Q: A phenylalanine on a strand, with charged residues nearby, marks this site on a transposase IS200-like domain-containing protein from Verrucomicrobiota. The binder is a 70-residue minibinder.

Target: MAEPPRLPAILLPWEQSIIYFVTICVKDRRKVLATPEVFDAIKATISQLRKWHVLAGVIMADHVHWVVSPVDDRDLSVGDFSHGFKRLLRQRLDPQSWEWQRGCFDRLLRSDDNLRSKWIYVKDNPVRHGLVHKAEDWPYYLDFINEADRGSCQLPLQRERLQFRGVGGR

Starting binder: MSDKKMLMIVKPEPLPDGTVRLNITVNPSDEMDLLAEEVARDLVDELDERGVPVSGLRLTIKDLTPEDVQ

The predicted pose of the binder on its target:
């Protein structure tokens, strides 16, 4: 069985980037995340993550999918991402009656994976769950992967906390 | 049909901090990613209720055979 520690070279514009797909779940499947108020807090939270590029994400009612890459892979783990996200988001919300499930699910983008097709599959989750008819109709997602292809480095800095520094520009 | 059977292996991995990571290996399939997450969410909640300190789960996609699960 292959061990996970030797990450394959990722064929993206940023040669040293490693990409993880991370799923963070609410305990007991409580449907508490898919609201405008939580989504605003989530956007603010990811803008505070200085050690991670958040490439994309979709917020479901009881879990969230993230596509992330460490800015500097020294001593960072996916557990660090998950812990930081949970802590910072909780700080932005009033005390809640729900808890995060312990830990997170993670998967490395392998050399034989295609980032765009994997993200498209993840982005389609609200359709598979019967929440909307088309993925673009789901309001609670962030997609910097496609925006990066349009020279994301040209975007105004006024939105810099929510802007990934260009998937293709790094 | 020629589709592979859906197989899943769950192996606990003790970590230095005394917690356990669940290493889950499944056959290649986007459907298995979702199934694995659904099953694992329930397992983590059950283990938490039993006082097992699970710190996370790692998914791996691999072509599994019945021999791999023995």
């Amino acid at each position: 069985m292959a061990e996970p520690p030797r990450l394959p070279a990722i064929l993206l514009p940023w040669e040293q980037s490693i990409i993880y797909f991370v799923t963070i779940c609410v305990k007991d499947r409580r449907k508490v995340l898919a609201t405008p108020e939580v989504f605003d807090a989530i956007k603010a939270t990811i803008s505070q993550l200085r050690k991670w590029h958040v490439l994309a994400g979709v917020i479901m009612a009881d879990h969230v999918h993230w596509v992330v890459s460490p800015v500097d892979d020294r001593d960072l783990s996916v557990g660090d991402f998950s812990h930081g996200f949970k802590r910072l988001l909780r700080q932005r919300l009033d005390p809640q009656s729900w808890e995060w499930q312990r830990g997170c699910f993670d998967r490395l983008l392998r050399s034989d994976d295609n980032l765009r097709s994997k993200w498209i599959y993840v982005k389609d989750n609200p359709v598979r769950h019967g929440l909307v008819h088309k993925a673009e109709d789901w309001p609670y997602y962030l997609d910097f992967i496609n925006e990066a292809d349009r020279g994301s480095c040209q975007l105004p800095l006024q939105r810099e906390r929510l802007q990934f520094r260009g998937v293709g520009g790094r | 049909m020629s589709d592979k059977k859906m197989l899943m292996i769950v192996k606990p991995e003790p970590l230095p901090d005394g917690t356990v990571r669940l290493n889950i290996t499944v056959n290649p399939s986007d459907e298995m990613d979702l199934l694995a997450e659904e099953v694992a969410r329930d397992l983590v909640d059950e283990l938490d209720e039993r006082g097992v300190p699970v710190s996370g789960l790692r998914l791996t996609i691999k072509d599994l055979t019945p021999e791999d699960v023995q």

How do they meet?

A: The binder's helix lies across that residue, target Phe105, while its third strand pairs with the target's backbone. All structures and binding changes here come from computation, and none is confirmed by measurement. Each trial makes swaps in the parent sequence, the best binder so far, which only a predicted improvement replaces.

Q: Binder Glu31 grazes target Tyr121, and Val44 rests on target Gln101. After E31F and V44D, does the binder attach better?

A: No, it is predicted to attach less well, and no reliable pose emerges. A charge at position 44 may spoil the packing, but the trial cannot separate the swaps.

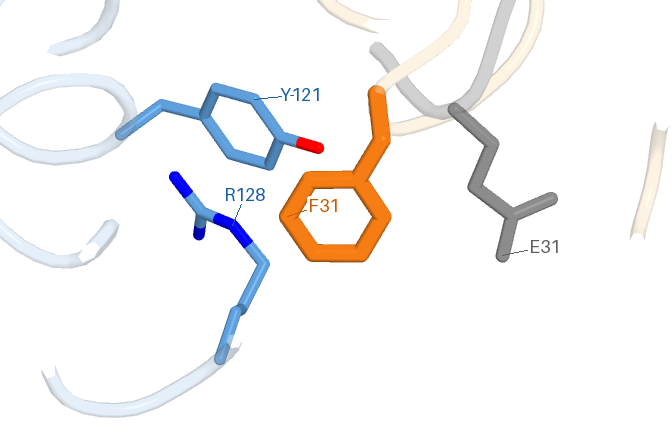
E31F laid onto the parent's pose near target Tyr121 and Arg128, with the old side chain gray, the new one orange and target residues blue. Dashes in these pictures mark polar contacts in a single prediction; some don't hold up in repeat predictions, and the text doesn't count them.

Q: Binder Asp45 hydrogen-bonds to target Gln101 and the backbone of the like-charged Asp28. Is D45P likely to harm binding?

A: Yes, it is predicted to be harmful, with the binder's placement uncertain. Proline cannot make those side-chain bonds and probably distorts the helix.

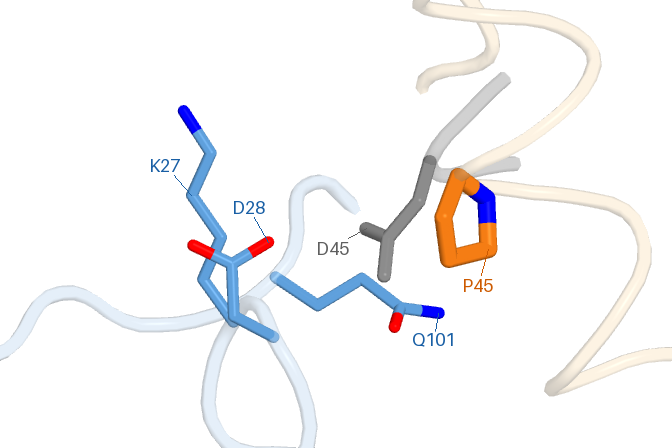
D45P with target Lys27, Asp28 and Gln101.

Q: In a binder loop, Val54 brushes target Arg102, and Gly56 brushes target Gly103 and Cys104. Does the V54E, G56N variant hold on more tightly?

A: Seemingly not; its modelled grip loosens, without a dependable pose. Such faint contacts explain little, though the loop may need valine's packing or glycine's flexibility.

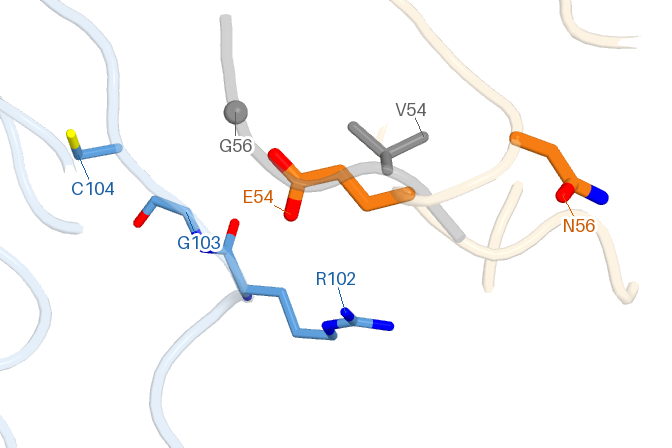
V54E and G56N with target Arg102, Gly103 and Cys104.

Q: Ser55, in the same loop, skims target Arg102, Gly103 and Cys104. How does S55A change binding?

A: It leaves predicted binding as is. Alanine keeps those light contacts, suggesting the hydroxyl contributes little.

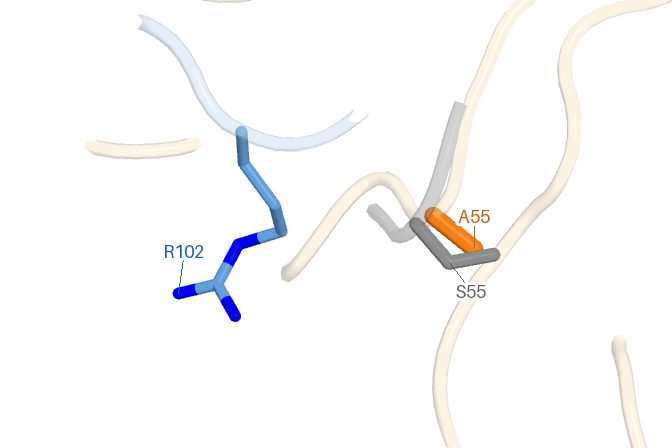
S55A beside target Arg102.

Q: Binder Lys62 sits in a loop without lasting target contact. Does K62R improve attachment?

A: No, computed attachment is about as before, although the pose is doubtful. Keeping the charge on an unengaged residue plausibly changes little.

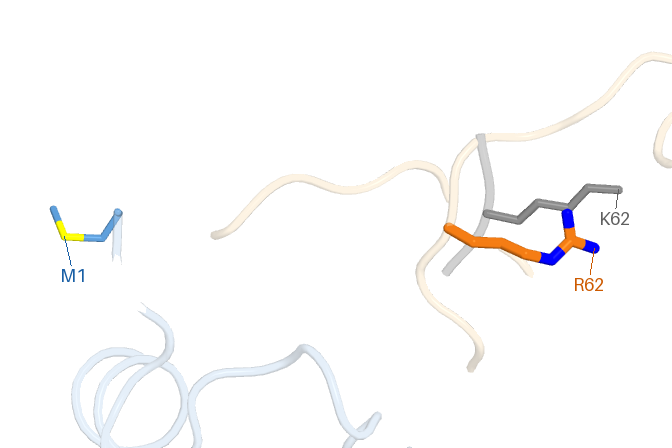
K62R with target Met1.

Q: Binder Arg41 lies against target Cys25, Arg29 and Phe105, forms a salt bridge with Asp62, and hydrogen-bonds with Val26, Asp62 and Gln101. Its helix neighbour Asp42 pairs with target Arg29. Are R41F and D42A together likely to hurt?

A: Yes, the prediction is weaker binding, with no trustworthy pose. Both swaps remove a charge pairing, so either could be responsible.

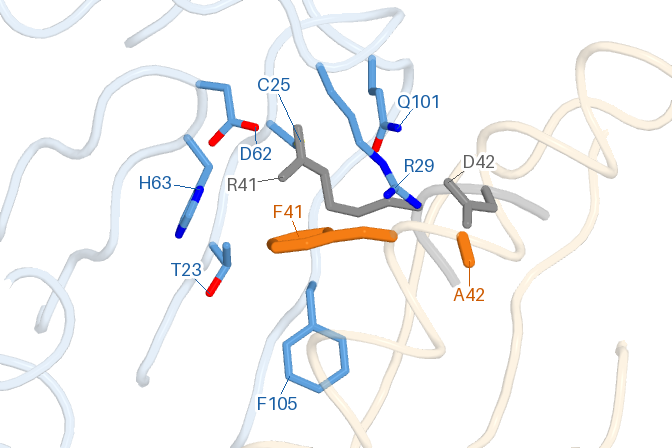
R41F and D42A amid target Cys25, Arg29, Asp62, Gln101 and Phe105.

Q: D42E alters that same partner of target Arg29, while L59W replaces a strand residue whose backbone bonds to target Asp106. Does this variant hold tighter?

A: Seemingly not; its predicted hold weakens and its position is unresolved. Tryptophan may be too bulky, or glutamate may misplace the charge.

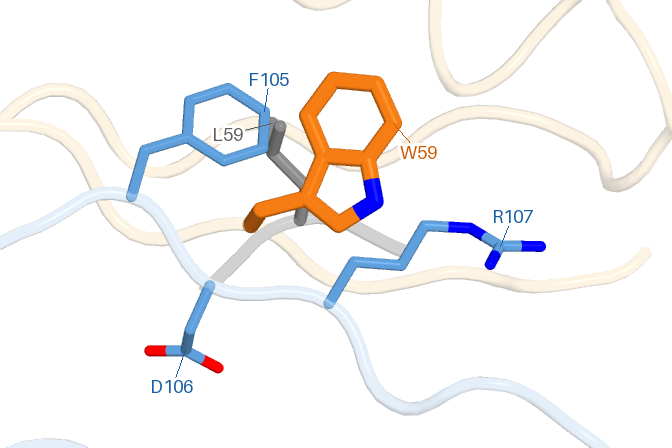
L59W with target Phe105, Asp106 and Arg107.

Q: Glu38 in the binder's helix meets target Arg29 through a salt bridge and a backbone hydrogen bond. What does E38D do?

A: It leaves computed binding much the same. Aspartate keeps both interactions, so the shorter acid apparently reaches far enough. Binder Asp45 also gains a salt bridge to target Lys27.

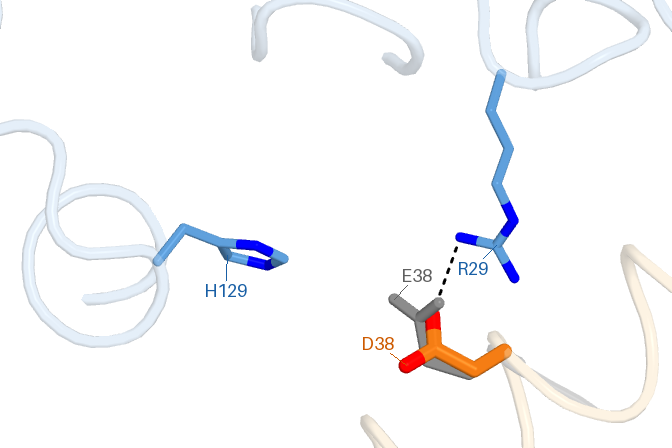
E38D with target Arg29 and His129.

Q: Binder Leu59 pairs backbones with target Asp106. After L59H, does the binder attach better?

A: No, about as before in the prediction. Histidine leans on target Arg107 and the backbone bond drops out, perhaps an even trade.

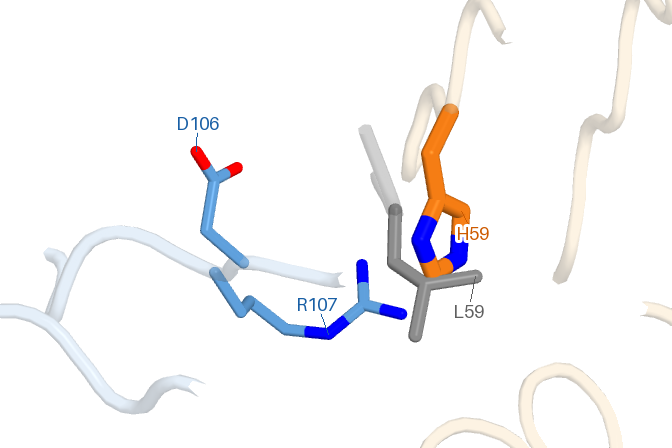
L59H beside target Asp106 and Arg107.

Q: Is R41V alone likely to be harmful, given binder Arg41's contacts with target Asp62, Phe105 and their surroundings?

A: Yes, binding is expected to suffer, and no pose is convincing. Valine presumably lacks the reach and charge to sustain that network.

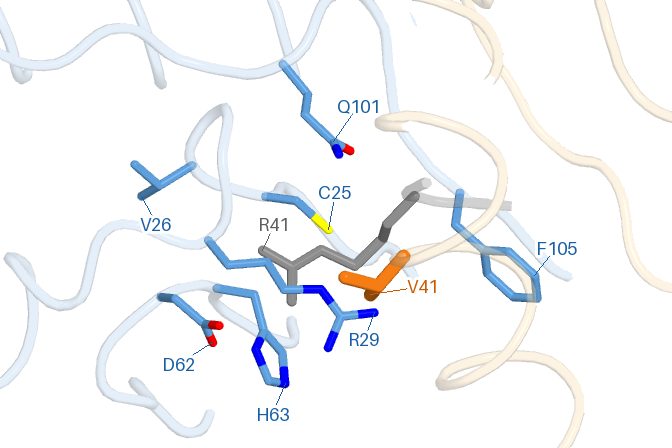
R41V amid target Cys25, Val26, Arg29, Asp62, Gln101 and Phe105.

Q: Binder Asp30, early in the helix, forms a salt bridge with target Lys118 and meets Tyr121 through packing and a backbone hydrogen bond. Does D30E tighten the grip?

A: Seemingly not; the modelled grip stays similar. Glutamate retains only the packing, which suggests the polar contacts are dispensable here.

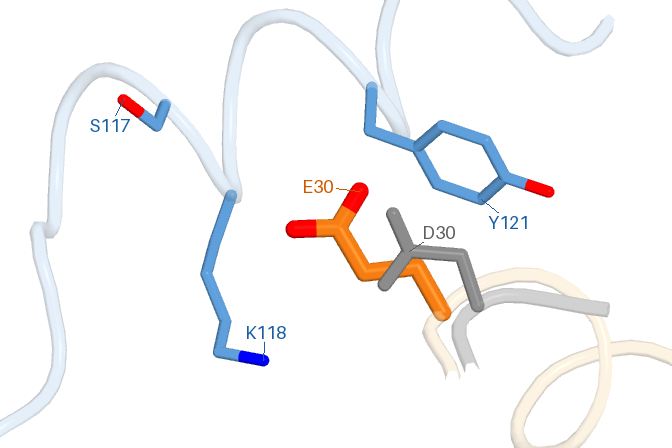
D30E with target Ser117, Lys118 and Tyr121.

Q: Binder Glu31 only grazes target Tyr121. Briefly, how does E31W change binding?

A: Predicted binding stays level. Tryptophan finds no persistent contact, so this position probably lies outside the working interface. Elsewhere, binder Leu57 picks up packing against target Cys104.

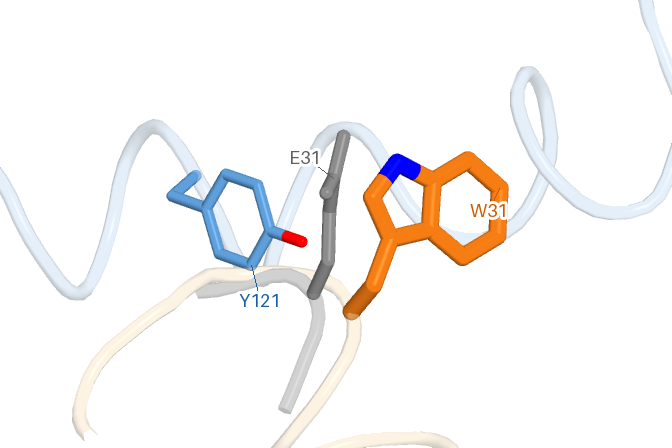
E31W near target Tyr121.

Q: Leu57 in the binder's strand pairs backbones with target Cys104 and Asp106 and rests against Phe105. Does the binder attach better after L57T?

A: Yes, it is predicted to attach far better, and this becomes the parent sequence. Threonine makes the same contacts, so they do not explain the gain. Its beta-branched side chain favors strands and may steady the pairing.

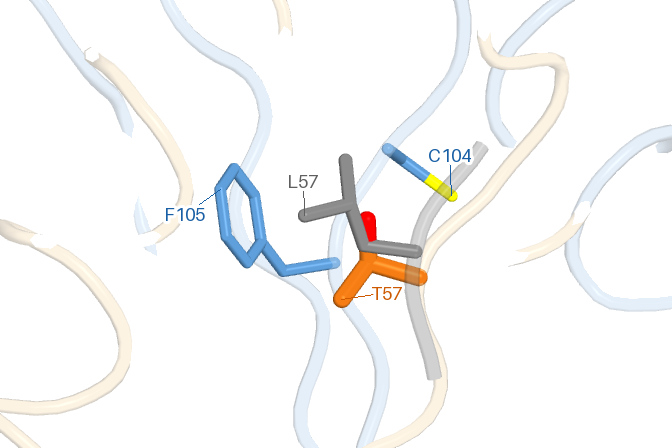
L57T with target Cys104 and Phe105.

Q: Binder Asp45 now bonds with target Lys27 and Gln101, close to Asp28. Binder Leu59 pairs with target Asp106 and leans on Arg107. Are D45Y and L59E likely to be harmful?

A: Yes, severely so in the prediction, with no credible pose. Tyrosine gives up a salt bridge and glutamate replaces a nonpolar side chain; either or both may matter.

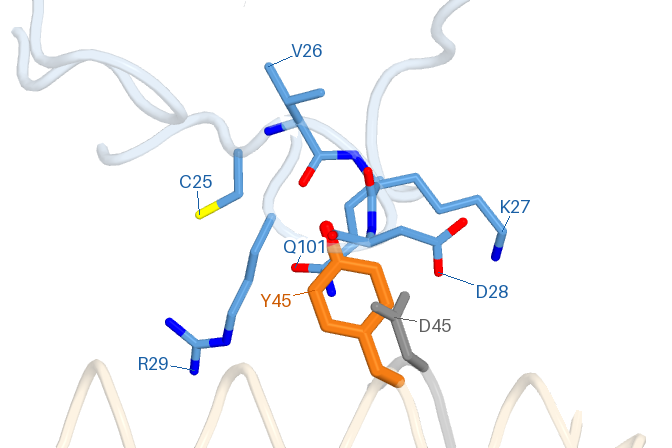
D45Y laid onto the parent's pose near target Lys27, Asp28, Arg29 and Gln101.

Q: Ala40 in the binder's helix sits against target Phe105. Does the A40Y variant hold on more tightly?

A: Seemingly not; its computed grip loosens. Tyrosine contacts target Cys104 as well as Phe105, but its ring probably crowds the space between helix and target.

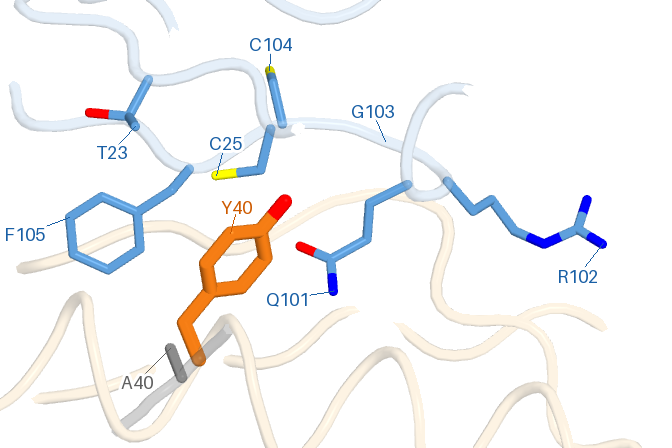
A40Y amid target Thr23, Cys25, Cys104 and Phe105.

Q: Binder Leu34, also helical, lightly touches target Tyr121 and Arg128, while Ala40 meets target Phe105. How do L34D and A40G change binding?

A: They boost predicted binding, and both enter the parent sequence. Asp34 hydrogen-bonds to and presses against target Tyr121, Gly40 just skims Phe105, and binder Asp33 gains packing with target Arg107. The new bond, the extra room or both may help.

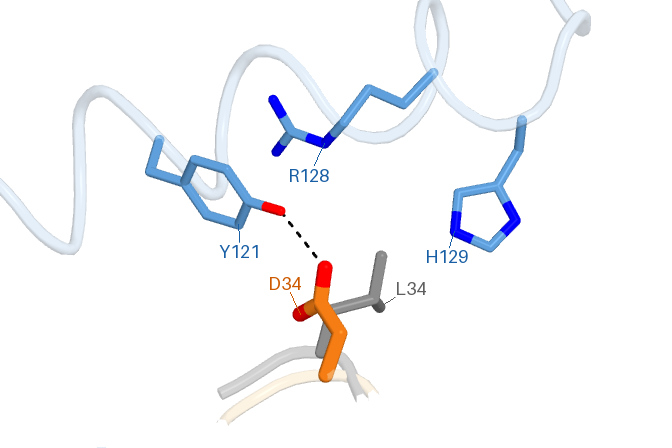
L34D with target Tyr121, Arg128 and His129.

Q: Binder Leu59 still bonds to target Asp106 and rests on Arg107. Does L59I improve attachment?

A: Yes, modelled attachment is better, and the swap is kept. Isoleucine preserves those contacts and adds target Phe105. Salt bridges form from binder Asp30 to target Lys118 and from binder Glu37 to target Arg107, though binder Ile61 loses contact with Arg107. A branched, nonpolar side chain plausibly suits both the strand and the ring.

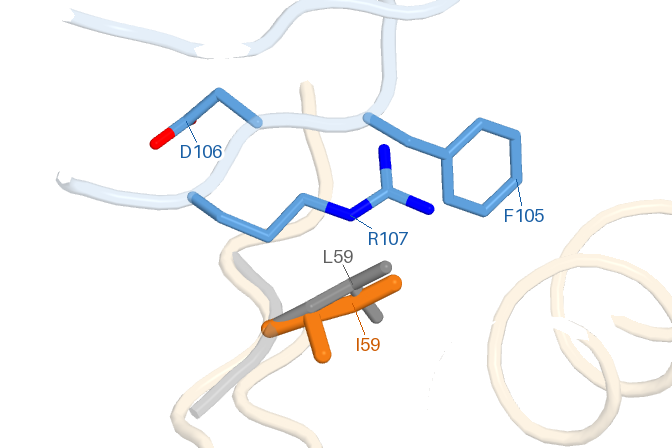
L59I with target Phe105, Asp106 and Arg107.

Q: Binder Ser55 brushes target Arg102, Gly103 and Cys104. Is S55D likely to be harmful?

A: No, it is predicted to be neutral, and serine stays. Aspartate only grazes target Arg102 and Gly103, while binder Asp48 loses its salt bridge to Arg102. Position 55 seems peripheral.

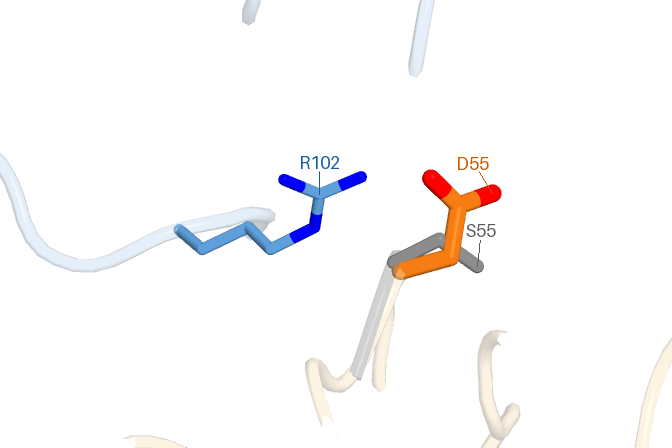
S55D beside target Arg102.

Q: Which design comes out best overall?

A: The one carrying L34D, A40G, L57T and L59I. It is predicted to bind far better than the start, with a confidently modelled interface.

Its sequence: MSDKKMLMIVKPEPLPDGTVRLNITVNPSDEMDDLAEEVGRDLVDELDERGVPVSGTRITIKDLTPEDVQ

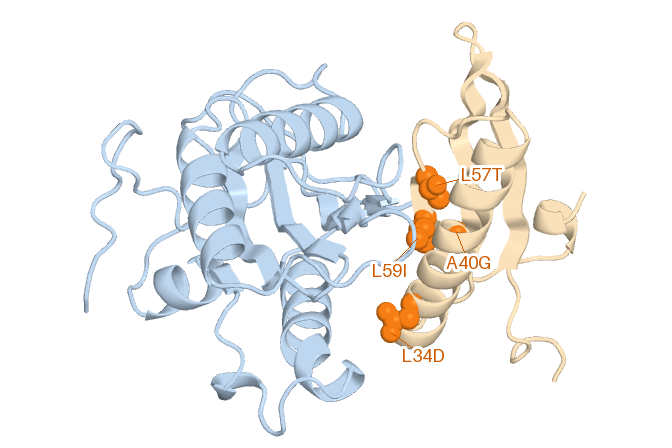
The whole final complex, with the target pale blue, the binder pale orange and side chains that differ from the start as orange spheres.

Q: What does this target want from a binder?

A: The predictions favor a strand paired with target Cys104 and Asp106, with beta-branched threonine at binder position 57 and isoleucine at 59 against target Phe105. On the helix, they favor a long, positive Arg41 reaching target Asp62, surrounded by acids facing the target's basic residues: Asp33 and Glu37 toward Arg107, positions 38 and 42 toward Arg29, and Asp45 and Asp48 toward Lys27. Binder Asp34, bonding to target Tyr121, and a tiny Gly40 are favored as a pair.

Binder positions 30, 31, 38, 55 and 62 tolerate the single swaps tried. The predictions argue against bulk at 40, a short nonpolar residue at 41 and proline at 45. Acids at 44, 54 or 59, asparagine at 56, tyrosine at 45 and tryptophan at 59 are also suspect, as are the changes at 42, but that evidence comes only from paired swaps.